The target is chicken transthyretin, a carrier of thyroid hormone. Its site is a stretch of β-sheet with adjoining loops, where nonpolar side chains lie among charged ones.

Target sequence: APLVSHGSVDSKCPLMVKVLDAVRGSPAANVAVKVFKKAADGTWQDFATGKTTEFGEIHELTTEEQFVEGVYRVEFDTSSYWKGLGLSPFHEYADVVFTANDSGHRHYTIAALLSPFSYSTTAVVSDPQE

Starting binder, an 82-residue minibinder: HHGEEEEERQARVRMLRREARRVLGNFIEFYRNAGPEYREHYADQFNIAALIYRQLAAALGSRRFLRLVERKAREFRRVEAQ

Computed backbone of the complex, before any changes:
């Protein structure tokens, strides 16, 4: 069997999360993340959960088959992260809400750069090759 | 009144530029000091951070900030080539 896995650095993961700490200039490890998908009735339903690794990454949140068209919300538990470092954050959490796969299956990295009183986010969206 | 707002904006731009220098520099060093298997993680983290700061520099219209990000990107590419 190949030694290459479905990992945090593998572009084959359909939904990946990467979190960085702008204060320490480092990955943001052990950040709890919840992913919700919007149901037909407009409510948010549990979709996936994870916790960032020492590299600030979450892999294997979902599969190609499960990650269908829809509106998703990625929620980062940023307040617990900052409190664990002895800092007083402004936000209770950070959310990123987006529509996925409305033009065919894509791979998404949802990235967040965290500071105690602000956060920046970006998406990197790709077509899977091969 | 616009003068005070512009000075505050410039101060925030300077703060973000300093942050970017530190963050991007740190990921270059993490990459340099990591074994081959872990280097890909730090390369990805550098590239993501650089993307975010590049977008911020563009949104803020700061050529100095953008030049810093691109200088760090060139530095990183040299380190990768080792």
């Amino acid at each position: 069997a190949p030694l290459v896995s479905h990992g945090s650095v593998d572009s084959k993961c359909p939904l990946m999360v990467k979190v960085l700490d702008a204060v320490r200039g480092s990955p943001a490890a052990n950040v709890a993340v919840k992913v919700f998908k919007k149901a037909a009735d407009g409510t948010w339903q549990d979709f996936a959960t994870g916790k960032t690794t020492e590299f600030g990454e979450i892999h294997e949140l979902t599969t190609e088959e499960q990650f269908v068209e829809g509106v998703y919300r990625v929620e980062f538990d940023t307040s617990s992260y900052w409190k664990g470092l002895g800092l007083s954050p402004f936000h209770e959490y950070a959310d990123v809400v987006f529509t996925a796969n409305d033009s065919g299956h894509r791979h998404y990295t949802i990235a967040a750069l965290l500071s105690p009183f602000s956060y920046s986010t970006t998406a990197v969206v790709s077509d899977p090759q091969e | 009144h616009h003068g005070e707002e512009e000075e505050e904006r410039q101060a925030r731009v300077r703060m973000l530029r300093r942050e970017a220098r530190r963050v991007l520099g740190n990921f270059i060093e993490f990459y340099r000091n990591a074994g081959p298997e872990y280097r890909e993680h730090y390369a990805d983290q550098f590239n993501i951070a650089a993307l975010i700061y590049r977008q911020l520099a563009a949104a803020l219209g700061s050529r100095r900030f953008l030049r810093l990000v691109e200088r760090k990107a060139r530095e990183f590419r040299r380190v990768e080539a080792q």

Binder helix 1 lies along target residues Leu20 to Pro27. Helix 2 runs from the target's Phe55 and Glu57, past Lys18, to Ala111, Leu113 and Thr122. All verdicts on binding are computed from structures that are themselves predicted, and nothing is measured. Each step edits the incumbent, the best design so far.

Step 1 is F27I, in helix 1, where Phe27 rests against the target's Leu20, Gly25, Ser26 and Pro27. The modelled interface deteriorates. Ile27 only grazes Gly25, and new helix 2 contacts with target Gly7 and Ser8 do not compensate. The shorter, branched side chain probably cannot span the surface that the ring covers.

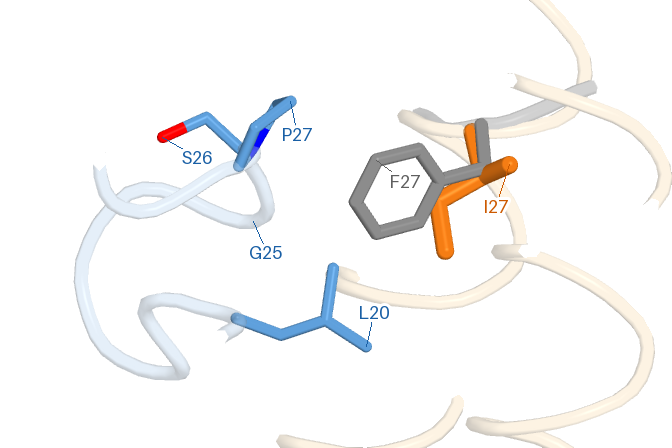
F27I beside target Leu20, Gly25, Ser26 and Pro27, with the old side chain gray, the new one orange and target residues blue. The close-ups each come from a single predicted structure, whose polar contacts are dashed; only those that persist from model to model count as bonds in the text.

Step 2, V23F/F27L/F30Q, changes the same ring and its helix neighbours: Val23, which touches target Ala22 and Gly25, and Phe30, which touches target Ser26. The variant ranks far worse and has no reliable placement on the target. Crowding at position 23 and loss of the ring at 27 are plausible causes, but the edits cannot be separated.

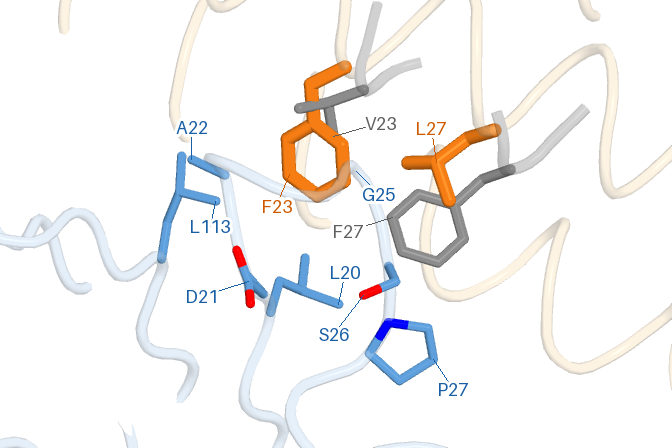
V23F and F27L with target Leu20, Ala22, Gly25, Ser26 and Pro27.

In step 3, N26M replaces a helix 1 asparagine that hydrogen-bonds to the backbone of target Arg24 and Gly25. It scores level with the incumbent and is not kept. Met26 still lies against Gly25 without those bonds, suggesting that they add little.

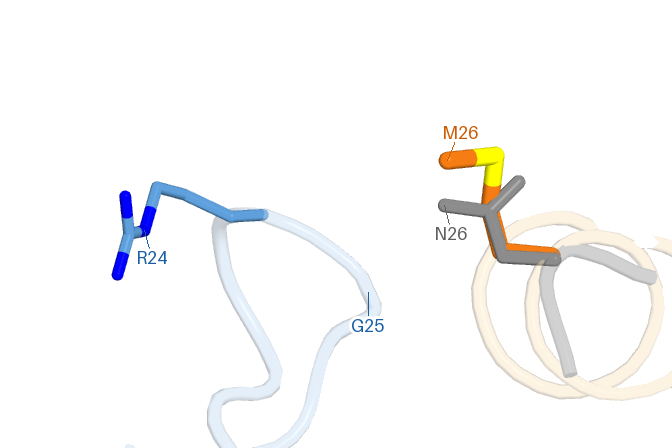
N26M next to target Arg24 and Gly25.

Step 4 makes L60S, at a helix 2 position with no lasting target contact. The ranking is essentially unchanged, and Leu60 stays. Serine does not engage the target either, which probably explains the indifference.

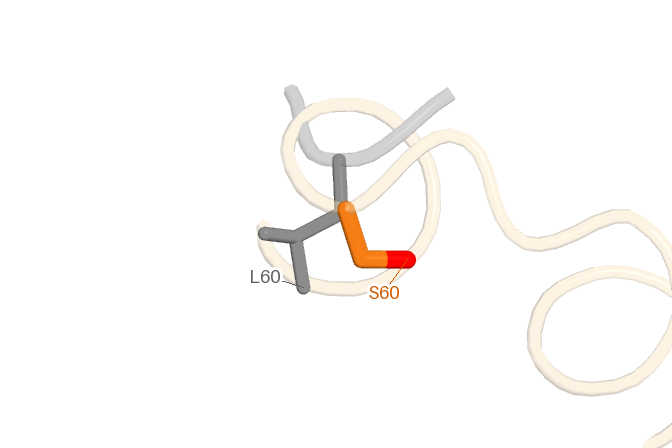
L60S, with no target residue near enough to draw.

Step 5 is I48L, in helix 2, where Ile48 sits on target Ala111. The result is a poorer predicted binder. Leu48 keeps Ala111 and adds target Lys18, while binder Tyr38 gains a hydrogen bond to target Glu54, so the contacts do not explain the decline. Branching at the β-carbon may fit this spot better.

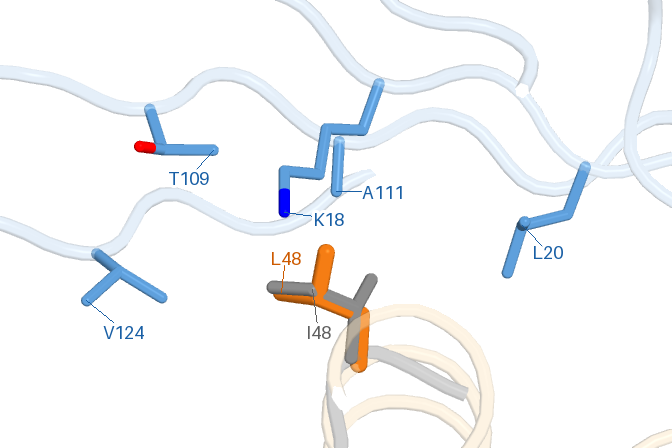
I48L among target Lys18, Leu20, Thr109, Ala111 and Val124.

Step 6, E40P, alters a glutamate early in helix 2 that has no persistent partner on the target. The modelled interface improves, and this becomes the incumbent. Pro40 makes no steady contact either, so the cause seems indirect. Proline may settle the start of the helix, or removing a negative charge may help near an acidic part of the target.

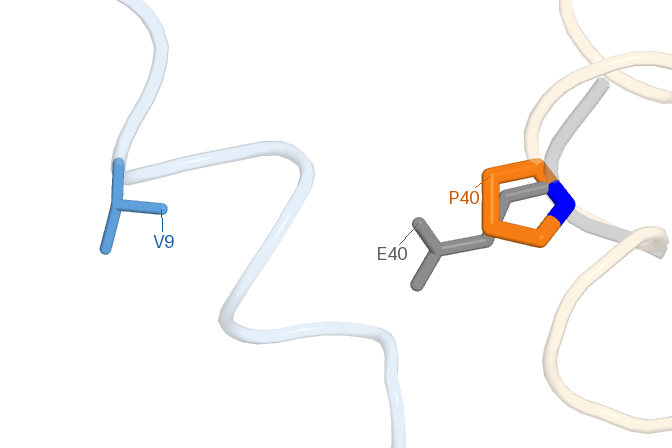
E40P with target Val9.

Step 7 combines V23H/H41L/Y53L. Binder Val23 meets target Ala22 and Gly25; in helix 2, His41 touches target Phe55 and hydrogen-bonds to Glu57, and Tyr53 leans on target Leu113. This scores far below the incumbent, and the prediction settles on no trustworthy arrangement. Disturbing both helices at once may be too much, though no single edit can be blamed.

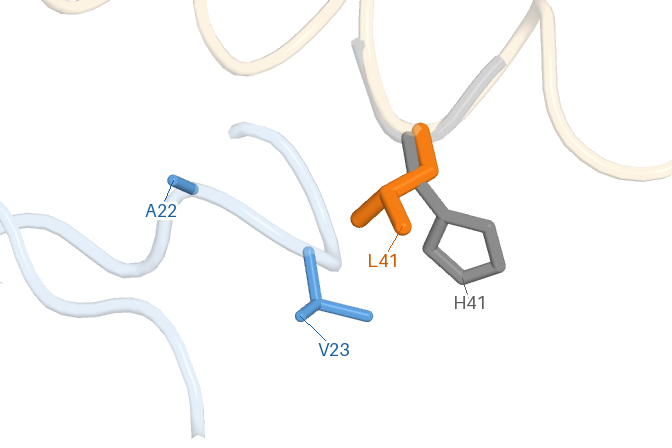
H41L, with the old binder laid onto the new pose, near target Ala22 and Val23.

Step 8, N26R, returns to the asparagine bonded to the backbone of target Arg24 and Gly25. The ranking holds steady, as does the incumbent. Arg26 keeps the bond to Arg24 and the contact with Gly25. Together with the methionine result, this suggests a tolerant position.

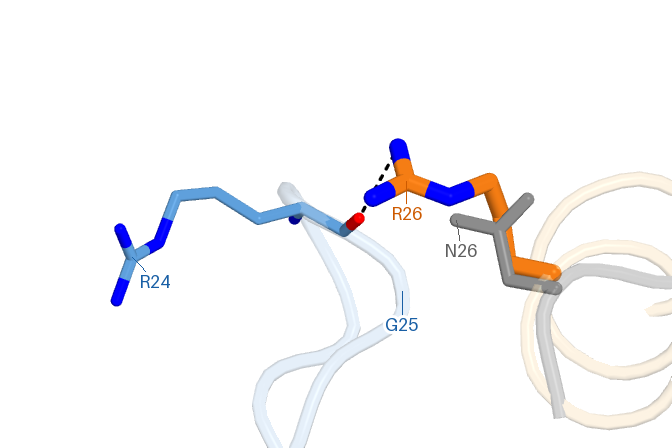
N26R beside target Arg24 and Gly25.

Step 9 is R22W/N26Y/I48Y. In helix 1, Arg22 hydrogen-bonds to the target backbone at Ala22 and Val23, and Asn26 does so at Arg24 and Gly25; binder Ile48 now touches target Leu20 and Ala111. The modelled interface deteriorates sharply, leaving the binder's position uncertain. The aromatic side chains may together be too bulky for the helices to seat.

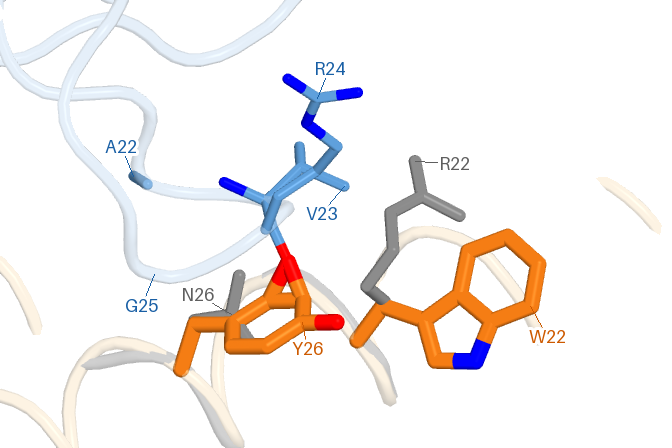
R22W and N26Y, with the old binder laid onto the new pose, alongside target Ala22 to Gly25.

Step 10 brings R22T/Y42W/Q55R. Binder Arg22 bonds to the target's loop backbone, while in helix 2 Tyr42 lies against target Phe55 and Gln55 just brushes target Thr122. This is a far poorer predicted binder, with no dependable pose from which to read contacts. Threonine is probably too short to replace arginine's bonds, but either larger residue could also be responsible.

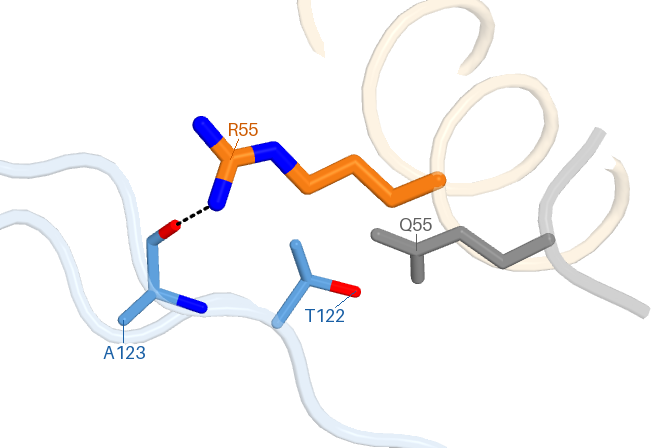
Q55R near target Thr122 and Ala123.

Step 11, V23F/F27N/I52A, edits nonpolar residues on both helices. Val23 contacts target Ala22 and Gly25, Phe27 covers target Leu20, Ser26 and Pro27, and Ile52 rests on target Leu113 and Thr122. It ranks far worse, and how it would dock is unclear. Lost hydrophobic surface at 27 and 52, added bulk at 23, or both could account for that.

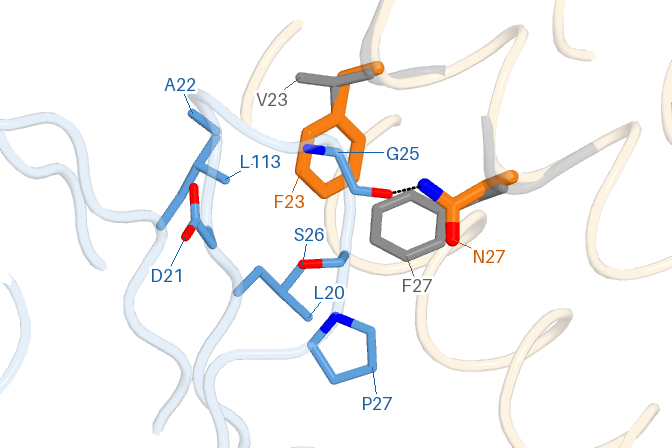
V23F and F27N with target Leu20, Ala22, Pro27 and Leu113.

In step 12, F30S removes the helix 1 ring lying on target Ser26 and Pro27. The variant ranks about the same and is set aside. Ser30 has no stable contact, and binder Phe27 loses its touch on Pro27, so the ring at 30 appears dispensable.

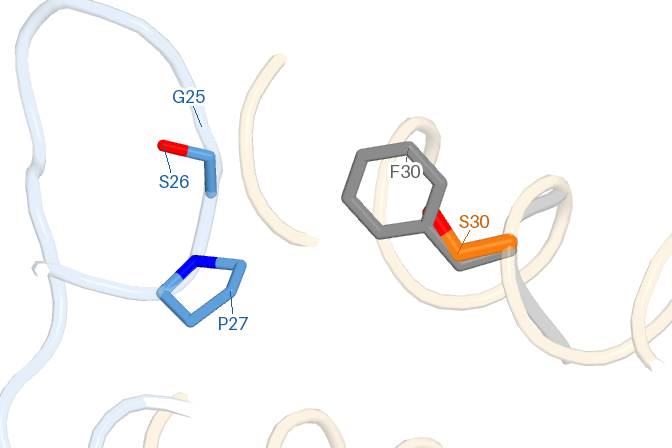
F30S beside target Gly25, Ser26 and Pro27.

Step 13 is Q45T, in helix 2. Gln45 lies against target Leu20 and Pro27 and hydrogen-bonds to the backbone of Phe55. The variant scores above the incumbent and replaces it. Thr45 keeps Leu20 and hydrogen-bonds to target Lys18, while binder Ile48 trades Ala111 for Lys18. A short polar side chain seems well placed to meet the lysine's amino group.

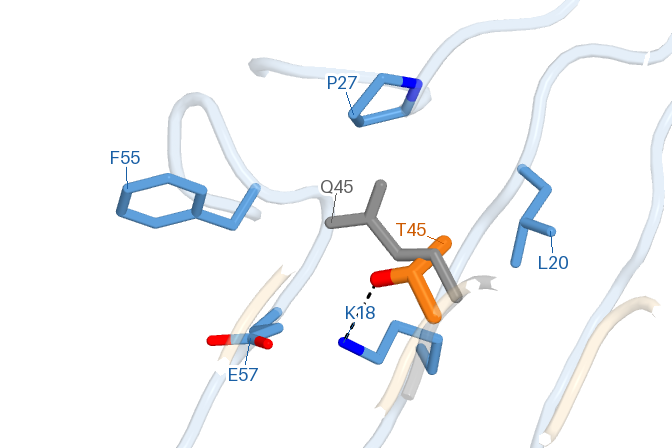
Q45T among target Lys18, Leu20, Pro27, Phe55 and Glu57.

Step 14 applies R14M/Y38H/T45D. Arg14, in helix 1, has no regular target contact; Tyr38, in helix 2, touches target Phe55; and Thr45 engages target Lys18 and Leu20. The design is a better predicted binder, and all three edits are carried forward. Met14 remains off the interface, His38 keeps Phe55, and Asp45 forms a salt bridge with Lys18 while still touching Leu20. Binder Val23 regains target Gly25, and Ile48 regains Leu20 and Ala111. The charge pair is an attractive explanation, but this step does not isolate it.

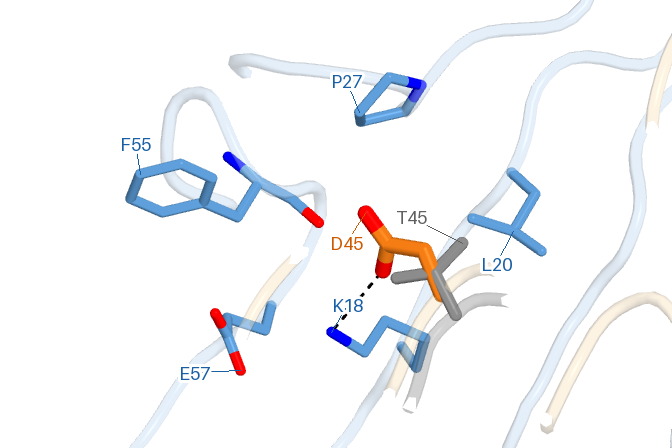
T45D with target Lys18, Leu20, Pro27, Phe55 and Glu57.

Step 15 is G25S/F30L/D45S. The binder's Gly25, in helix 1, has no steady partner, its Phe30 touches target Ser26, and its Asp45 pairs with target Lys18. The ranking hardly moves, so the incumbent stands. Ser25 stays out of contact, Leu30 skims target Gly25 to Pro27, and Ser45 hydrogen-bonds to Lys18. A neutral partner for the lysine may therefore serve about as well as a charged one, unless the other edits mask a loss.

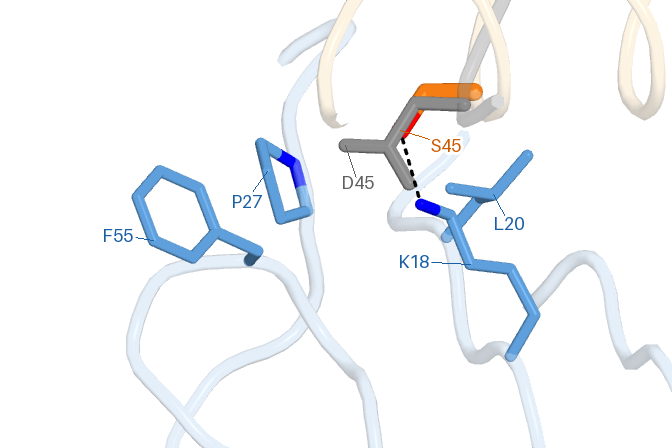
D45S near target Lys18, Leu20, Pro27 and Phe55.

Step 16, I48V, shortens the side chain that sits on target Lys18, Leu20 and Ala111. It scores on a par with the incumbent and is not adopted. Val48 keeps Lys18 and Leu20, and binder Pro40 and His41 pick up contacts near the target's N-terminus. That valine is tolerated where leucine was not fits a preference for β-branching, although the backgrounds differ.

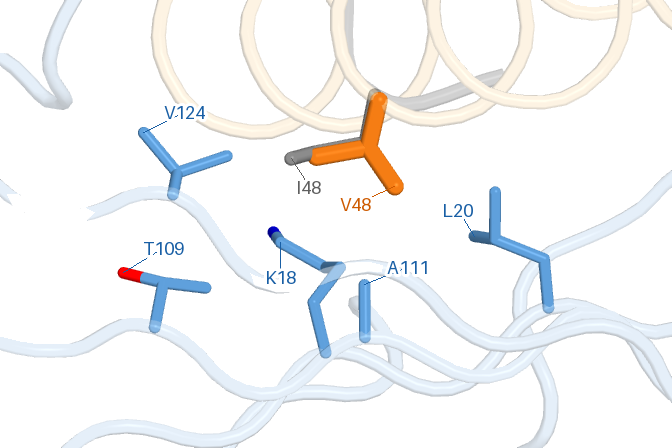
I48V amid target Lys18, Leu20, Thr109, Ala111 and Val124.

In step 17, Q55T changes a glutamine that now hydrogen-bonds to target Thr122. The modelled interface is about as good as before, and Gln55 is retained. Thr55 makes no consistent contact, so that peripheral bond is probably worth little.

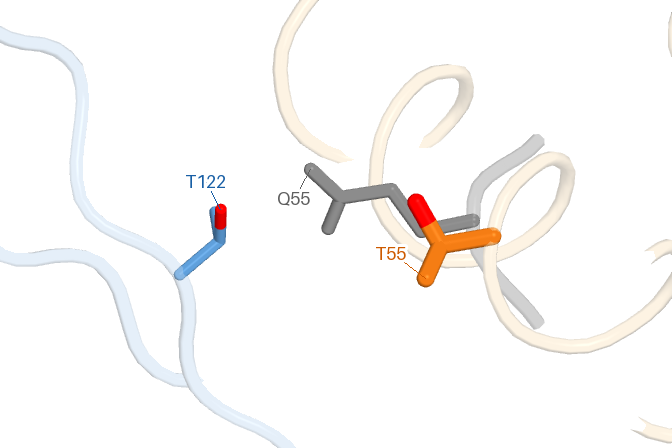
Q55T beside target Thr122.

Step 18 makes H41L alone, at the histidine that touches target Phe55 and hydrogen-bonds to Glu57. The variant ranks worse. Leu41 keeps Phe55 and gains a backbone hydrogen bond to target Lys18, but loses Glu57, and binder Asp45 no longer nestles against Lys18. The likely cost is leaving the glutamate without its polar partner.

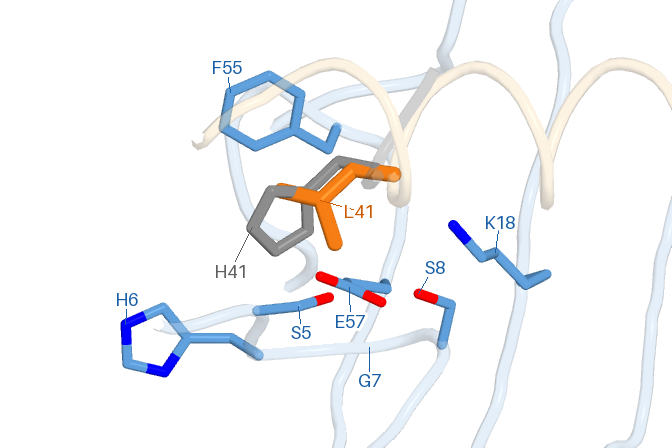
H41L with target Lys18, Phe55, Glu57 and Ser5 to Ser8.

The best design overall is the one from step 14. It differs from the start by R14M/Y38H/E40P/Q45D, ranks far better, and has a confidently predicted interface.

Final sequence: HHGEEEEERQARVMMLRREARRVLGNFIEFYRNAGPEHRPHYADDFNIAALIYRQLAAALGSRRFLRLVERKAREFRRVEAQ

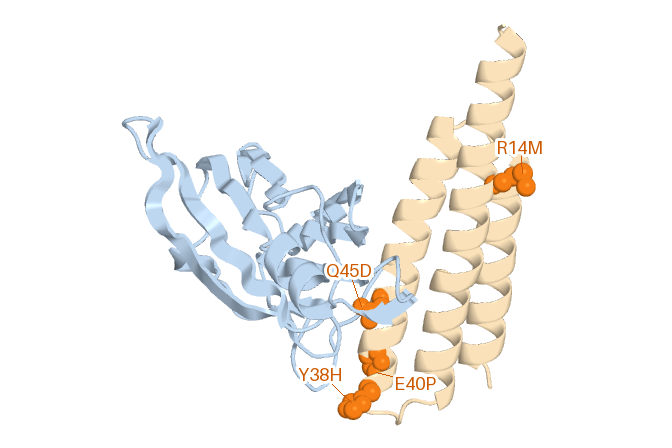
The whole final complex, with the target pale blue, the binder pale orange and side chains that differ from the start as orange spheres.

Against this target, the predictions favor a binder with an aromatic ring at position 27 over target Leu20, Ser26 and Pro27, and a histidine at 41 that meets target Phe55 and Glu57. They favor a short polar residue at 45, aspartate in the best design, to engage target Lys18, along with β-branched isoleucine or valine at 48 and proline at 40. Binder Arg22, Val23, Tyr42, Ile52 and Tyr53 also line the interface and are sensible to keep, although they were changed only in combinations. Positions 26, 30, 55 and 60 tolerate the single edits tried. The changes to avoid are isoleucine at 27, leucine at 41 or 48, and replacing three interface residues at once, which gave the largest predicted losses.